Antibody Fv variants against the SH3b domain of Listeria grayi p60

The target was the SH3b domain of the probable endopeptidase p60 from Listeria grayi.

Target sequence: KVEKSVSATWLNVRHAPDANEKILTSLKGRTVVKVESSEANGWNKISFDNGKTGYVNGKYLSDAK

Starting Fv, numbered sequentially along each chain: VH: QVQLVQSGAEVKKPGASVKVSCKAFGYTFTDHYIHWVRQAPGQGLEWVGWINPDNGRAKYAQKFQGRVTMTRDTSISTAYMELSRLRSDDTAVYYCARFLTIENPEGGAVWGQGTMVTVSS VL: DIQMTQSPSSVSASVGDRVTIACRASQDISFHVNWYQQRPGKAPQLLIYAASNLQSGVPSRFSGSGSGTDFTLTINSLQPEDFATYYCQQDDGSPYTFGGGTKLEIK

In silico complex, binder last:
């Protein structure tokens, strides 16, 4: 729904909304993602790279503009 | 300054339980997972599990499932690991640690000083 | 679970030598490897994170390389304080497994 940008140098994308869950991939800073949903714990489900999905810590996402 | 301080050494008999504490200083306790790692005398490092202090959820290595419980008290910034039905091969130094995250590497890795747990008849 | 196979298990070397320690993961873990140094009776201390990044305060004679399944820690011009045990650790996912360790001893 909402586009956001990675604000850290690297951001791990995980298969579940938890910092120690298995890493699917790592996104470079300034990568633009679409936020699908937000968890109560501040994690976001995102889509990226042709519809791949995963979870990231929303603390490291900022507005894309 | 960021620091993890653990409770003192314990001597236990087989079949007993032990509860080790890990108090955090110098950072927002709920922002970082606490991992527990043990090391038997002369042996390597073995991951036991983690706890998320924000919500209390934990995950354990399979070999400890059913014998370990990780908890925390956010009011005193303290994490706990309890290991039950102790046996002699549980003799080890137990560490708590905050691991580095690639998203915020400036926080580094922080380890407690370790707690020796000795299980002997 | 991801197995981390570390070699050699021990190395004997002299001050001023160059030492390379290898770590192999049982599956592709990209760059998600950390290296720790542990002195006897002390907690491990982080040296290298994300395969090749030097932790703040760690001397530049330490370096890491590799990706995928094969990783190395290199120590150039060994100093007396470098004689310790070294561990690789994967943080690709739980359980966060460690290599078996490499003990670096004075020749």

All structures and binding effects were computational predictions, not experimental measurements.

The first variant carried VL Asp92→Arg, at a CDR-L3 position that formed a backbone-to-backbone hydrogen bond with target Ile23. Binding was expected to increase slightly relative to its parent, the starting design. Arginine kept that bond and added another to the Ile23 backbone. Either the added bond or removal of the negative charge may have helped, and this variant became the parent.

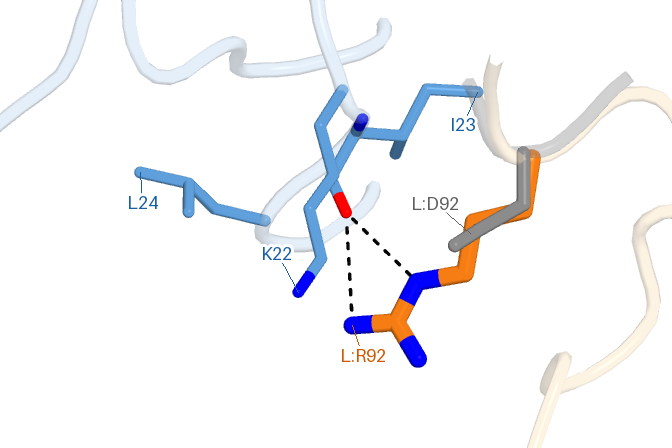
VL Asp92→Arg, with the old side chain in gray, the new one in orange and target Lys22, Ile23 and Leu24 in blue. In every panel, a dashed line is a polar contact in that particular model; the text follows the consensus of the predictions, so the two can differ.

VH Glu103→Gln changed a CDR-H3 residue that lay against target Leu11, Asn12 and Tyr60 and hydrogen-bonded to the Asn12 backbone. The predicted effect on binding was unfavorable, and the replacement was dropped. Glutamine still touched Leu11 and Tyr60 but lost Asn12, suggesting that the charged carboxylate was a better partner for that backbone than an amide of similar shape.

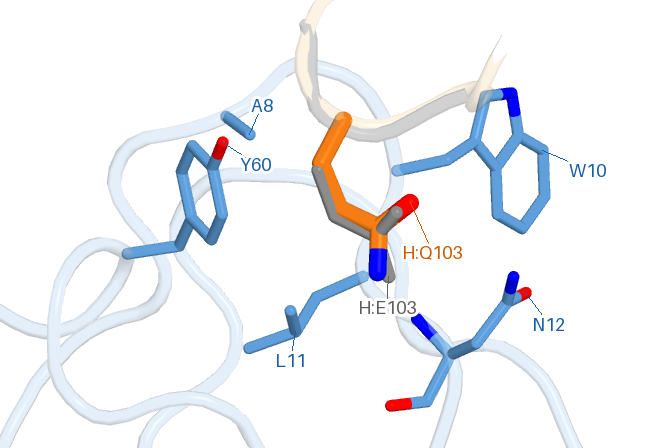
VH Glu103→Gln beside target Leu11, Asn12 and Tyr60.

VL Arg92→Leu replaced the arginine bonded to the backbone of target Ile23. With leucine in place, the Fv roughly matched the parent in predicted binding, and arginine stayed. Leucine kept the bond between the backbones and exchanged the additional one for packing against Ile23, while VH Asn52 gained a hydrogen bond to target Asp18. A positive charge therefore seemed unnecessary here.

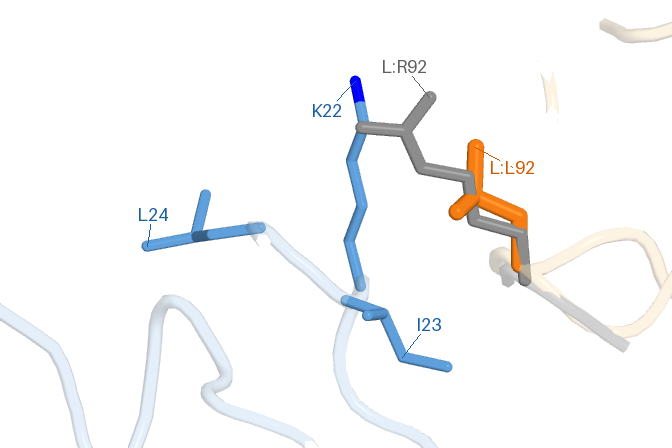
VL Arg92→Leu beside target Lys22, Ile23 and Leu24.

VL Tyr96→Lys removed a CDR-L3 ring that rested on target Asn20 and hydrogen-bonded to it. Binding was expected to increase, and this variant became the parent. The lysine sat near target Arg14, a pairing of like charges that would ordinarily be unfavorable. VL Arg92 gained a hydrogen bond to the backbone of target Leu24, but the lysine's own contacts did not explain the improvement.

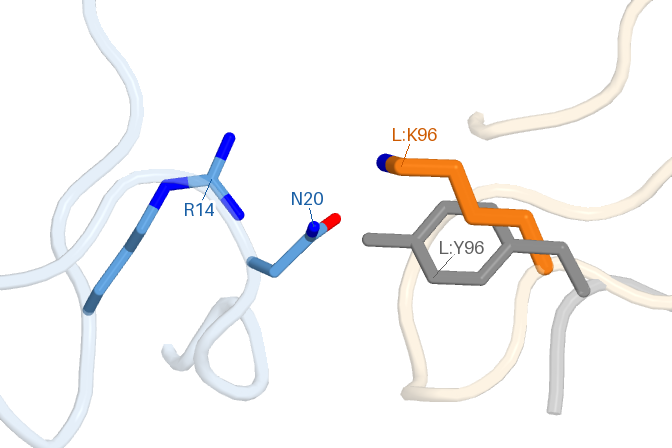
VL Tyr96→Lys beside target Arg14 and Asn20.

VL Arg92→Met was made where arginine now touched target Ile23 and bonded to the backbones of both Ile23 and Leu24. The computed effect was about neutral, so the parent was retained. Methionine kept the packing and the backbone-to-backbone bond but lost the other bonds. Gains elsewhere, including a salt bridge from VH Arg57 to target Glu21, may have made up the difference.

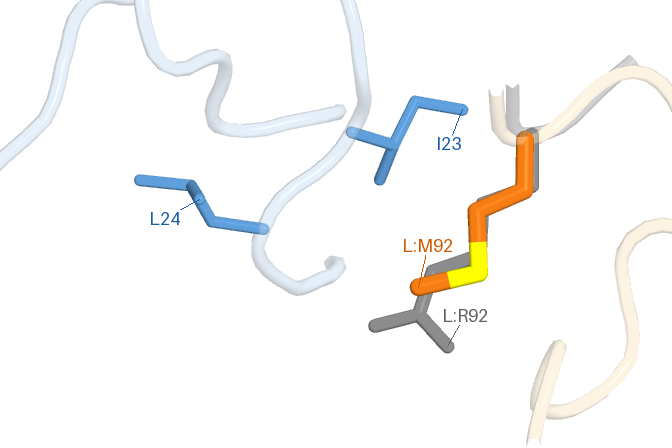
VL Arg92→Met beside target Ile23 and Leu24.

VH Ile102→Met altered the CDR-H3 residue lying against target Trp10. The variant came out about even with the parent in modelled binding and was not kept. Methionine also lay against Trp10, although VH Tyr33 lost its packing with target Ala19. The indole surface apparently accepted a flexible hydrophobic side chain as readily as a branched one.

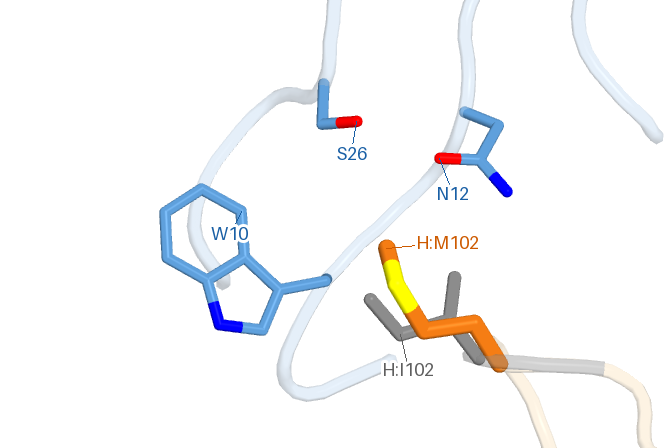
VH Ile102→Met beside target Trp10, Asn12 and Ser26.

VH Glu103→Tyr put an aromatic ring in place of the glutamate that contacted target Leu11, Asn12 and Tyr60. Binding was expected to fall far below that of the parent, and glutamate stayed. The complex could not be modelled with confidence, so no new contacts could be assigned. The ring may have been too bulky for the space where glutamate reached the Asn12 backbone.

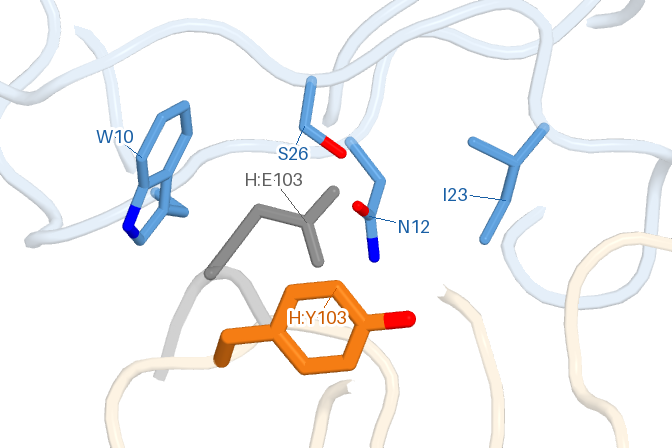
VH Glu103→Tyr, with the parent laid onto the new pose, beside target Trp10, Asn12, Ile23 and Ser26.

VH Ile102→Phe again replaced the isoleucine next to target Trp10. The effect was predicted to be roughly neutral, and the parent was unchanged. Phenylalanine kept the Trp10 contact and VH Arg57 gained a salt bridge to target Glu21, but VL Phe31 lost contact with target Trp10 and Ser26. The two phenylalanines may have competed for the same surface.

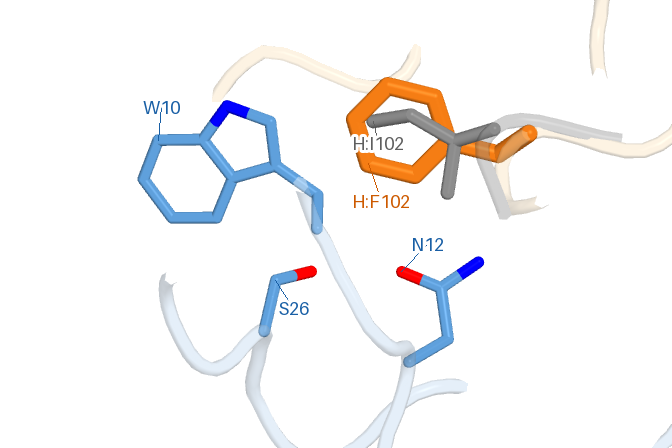
VH Ile102→Phe beside target Trp10, Asn12 and Ser26.

VL Arg92→Leu was repeated in the parent containing VL Lys96, where arginine engaged target Ile23 and Leu24. With leucine in place, predicted binding again roughly matched the parent's, and arginine remained. Leucine preserved the packing and backbone pairing with Ile23, and VH Tyr33 gained a bond to the backbone of target Ala19. Arginine's additional hydrogen bonds appeared dispensable.

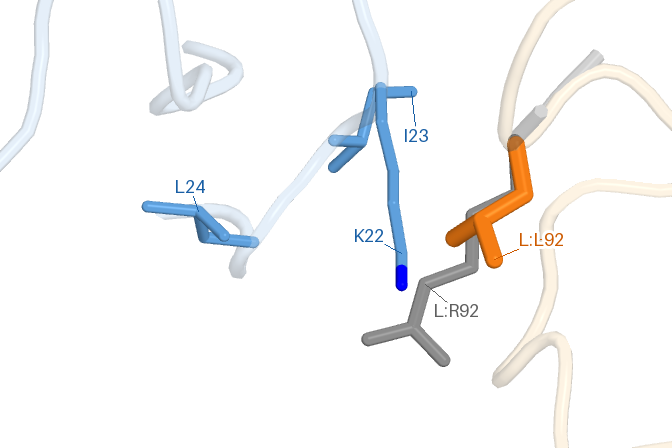
VL Arg92→Leu with target Lys22, Ile23 and Leu24.

VL Phe31→Ser exchanged a CDR-L1 ring that covered target Trp10 and Ser26 for a small polar group. Binding was expected to decrease relative to the parent, and the variant was set aside. Serine made no lasting contact with the target. VL His32 also lost its hydrogen bond to target Ser26, and VH Glu103 its packing against target Asn12. These losses probably outweighed new bonds from VH Tyr33 and VL Lys96 to the target backbone.

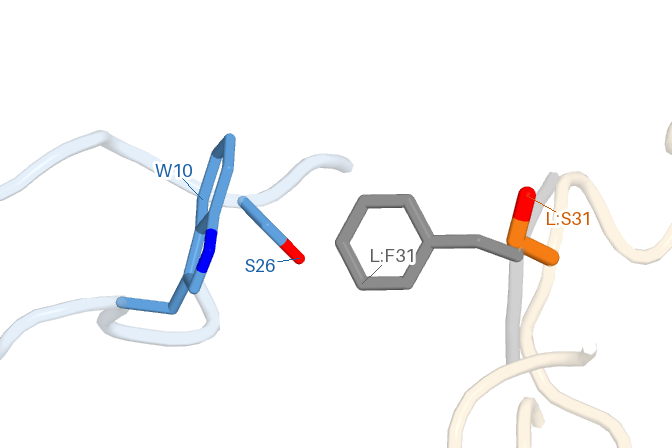
VL Phe31→Ser beside target Trp10 and Ser26.

The next variant combined VH Ala58→Thr, VH Asn104→Asp and VL Phe31→Val. Ala58 in CDR-H2 had no stable target contact, Asn104 in CDR-H3 only grazed target Tyr60, and Phe31 covered target Trp10 and Ser26. The combined effect was computed to be about neutral, and none was carried forward. Neither threonine nor valine held a contact, and VL His32 again lost its bond to Ser26. However, aspartate settled against Tyr60 and VH Arg57 paired with target Glu21. Such gains may have offset the missing ring, though the individual effects could not be separated.

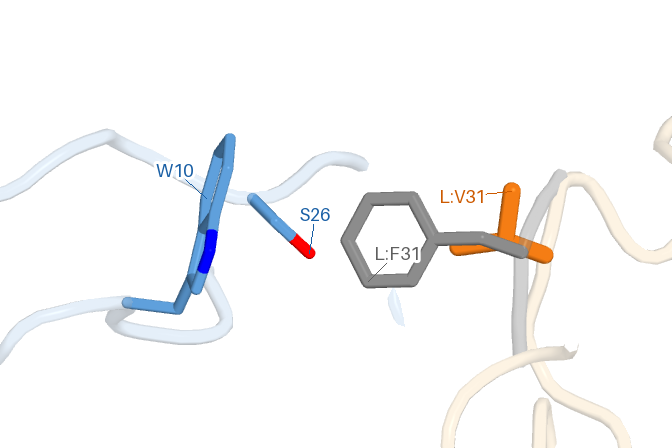
VL Phe31→Val beside target Trp10 and Ser26.

Another variant combined VH Asn104→Asp, VL Arg92→Met and VL Gly93→Ile. Asn104 grazed target Tyr60, Arg92 engaged target Ile23 and Leu24, and Gly93 in CDR-L3 had no consistent partner. Binding was expected to increase, and the variant became the parent with all three replacements. Aspartate rested on Tyr60, methionine kept the packing and backbone pairing with Ile23, and isoleucine reached target Lys22. VH Tyr33 and VL Lys96 gained bonds to the backbones of target Ala19 and Asn20, respectively. Hydrophobic contact with the aliphatic stem of Lys22 was a plausible contribution, but Gly93→Ile was never tested alone, so the gain belonged to the combination.

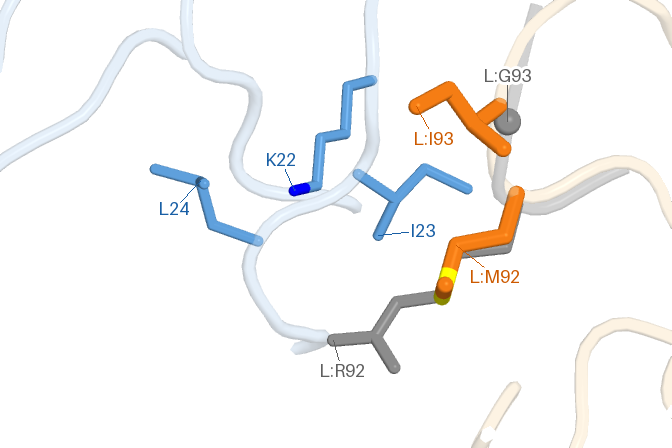
VL Arg92→Met and VL Gly93→Ile beside target Lys22, Ile23 and Leu24.

VH Asp104→Tyr replaced the aspartate now resting on target Tyr60. The predicted effect was close to neutral, and aspartate stayed. The new ring only brushed Tyr60, and VH Lys59 lost a salt bridge to target Glu21. Neither close packing nor a negative charge seemed essential at VH position 104.

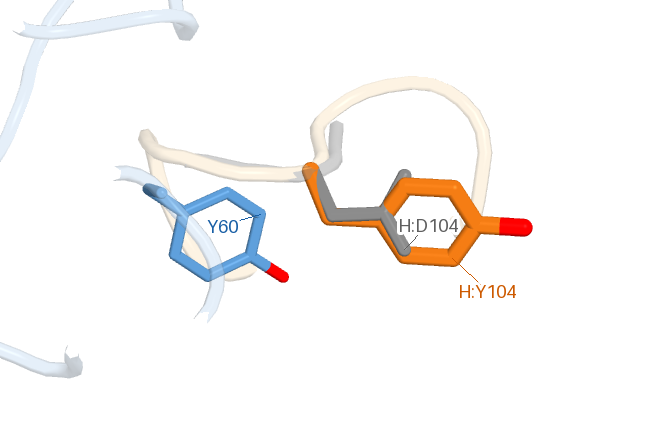
VH Asp104→Tyr beside target Tyr60.

VH Trp50→Asn, VH Asn55→Arg and VH Glu103→Val were made together. In CDR-H2, Trp50 lay against target Asn20 and Asn55 had no regular contact, while Glu103 held target Leu11, Asn12 and Tyr60. With all three in place, the Fv about equalled the parent in modelled binding and was not adopted. VH Asn50 hydrogen-bonded to Asn20, VH Arg55 reached target Asn41, and valine kept Leu11 and Tyr60 but lost Asn12. VH Tyr33 lost its bonds to target Asp18 and Ala19, while VL Ser94 paired with the Asn20 backbone. The new contacts may have balanced the losses, so this did not show that valine alone was harmless.

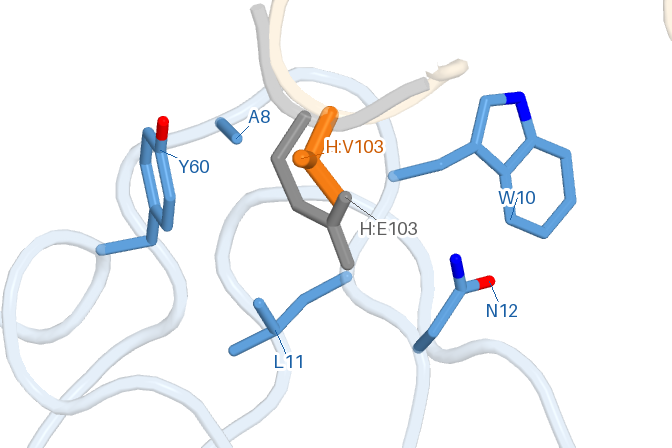
VH Glu103→Val beside target Leu11, Asn12 and Tyr60.

VL Met92→Leu changed the residue that touched target Ile23 and paired with its backbone. Binding was expected to stay about level with the parent, and methionine was retained. Leucine made the same contacts, while a hydrogen bond to the backbone of target Asn20 passed from VL Lys96 to VL Ser94. The backbone pairing, common to every residue tried at VL position 92, probably explained much of its tolerance.

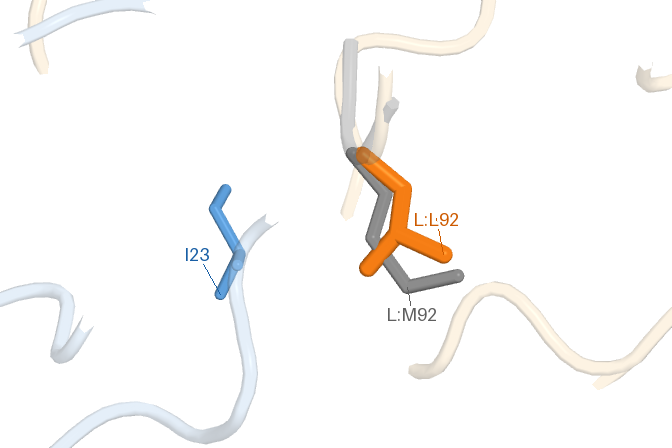
VL Met92→Leu beside target Ile23.

VH Arg57→Leu replaced a CDR-H2 arginine that formed salt bridges with target Asp18 and Glu21. The computed effect on binding was unfavorable, and arginine stayed. Leucine made only a glancing contact with Asp18. The likely cause was the loss of a positive charge long enough to reach both acidic residues.

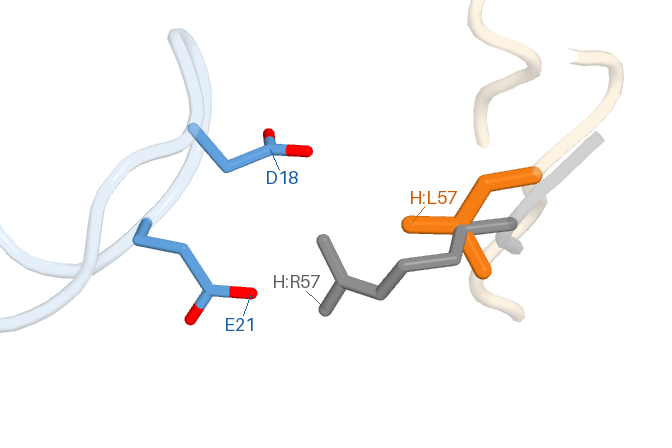
VH Arg57→Leu beside target Asp18 and Glu21.

The best design overall differed from the start by VH Asn104→Asp and by VL Asp92→Met, Gly93→Ile and Tyr96→Lys. It was predicted to bind far better than the starting Fv, with moderate confidence in the modelled interface.

Final Fv: VH: QVQLVQSGAEVKKPGASVKVSCKAFGYTFTDHYIHWVRQAPGQGLEWVGWINPDNGRAKYAQKFQGRVTMTRDTSISTAYMELSRLRSDDTAVYYCARFLTIEDPEGGAVWGQGTMVTVSS VL: DIQMTQSPSSVSASVGDRVTIACRASQDISFHVNWYQQRPGKAPQLLIYAASNLQSGVPSRFSGSGSGTDFTLTINSLQPEDFATYYCQQDMISPKTFGGGTKLEIK

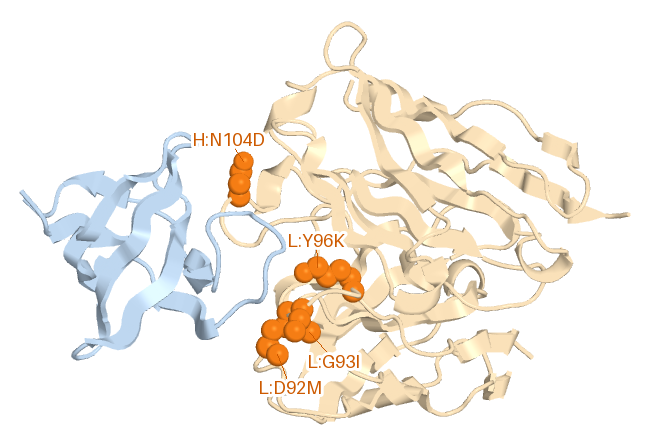
The whole final complex, with the target in pale blue, the Fv in pale orange and the side chains that differ from the start as orange spheres.

The predictions favored a binder that met the target's loop from Asp18 to Ile23 with complementary charge, hydrogen bonds and packing. Target Asp18 and Glu21 were best served by a positive side chain at VH 57, accompanied in the final model by VH Lys59, while VH Tyr33, His35 and Trp50 surrounded target Asn20. Lysine was preferred to tyrosine at VL 96, for reasons that remained unclear. VL 92 paired with the backbone of target Ile23 and accepted arginine, leucine or methionine about equally, with aspartate slightly behind. Isoleucine at VL 93, against target Lys22, and aspartate at VH 104, against target Tyr60, were favored as parts of a combination.

On the target's strands, the predictions favored glutamate at VH 103 for the Asn12 backbone, a hydrophobic side chain at VH 102 against Trp10, and phenylalanine at VL 31 over Trp10 and Ser26, with VL His32 bonded to Ser26. The replacements they argued against were glutamine and especially tyrosine at VH 103, serine at VL 31 and leucine at VH 57. Valine at VH 103 or VL 31 left predicted binding level, but was only tried alongside other replacements.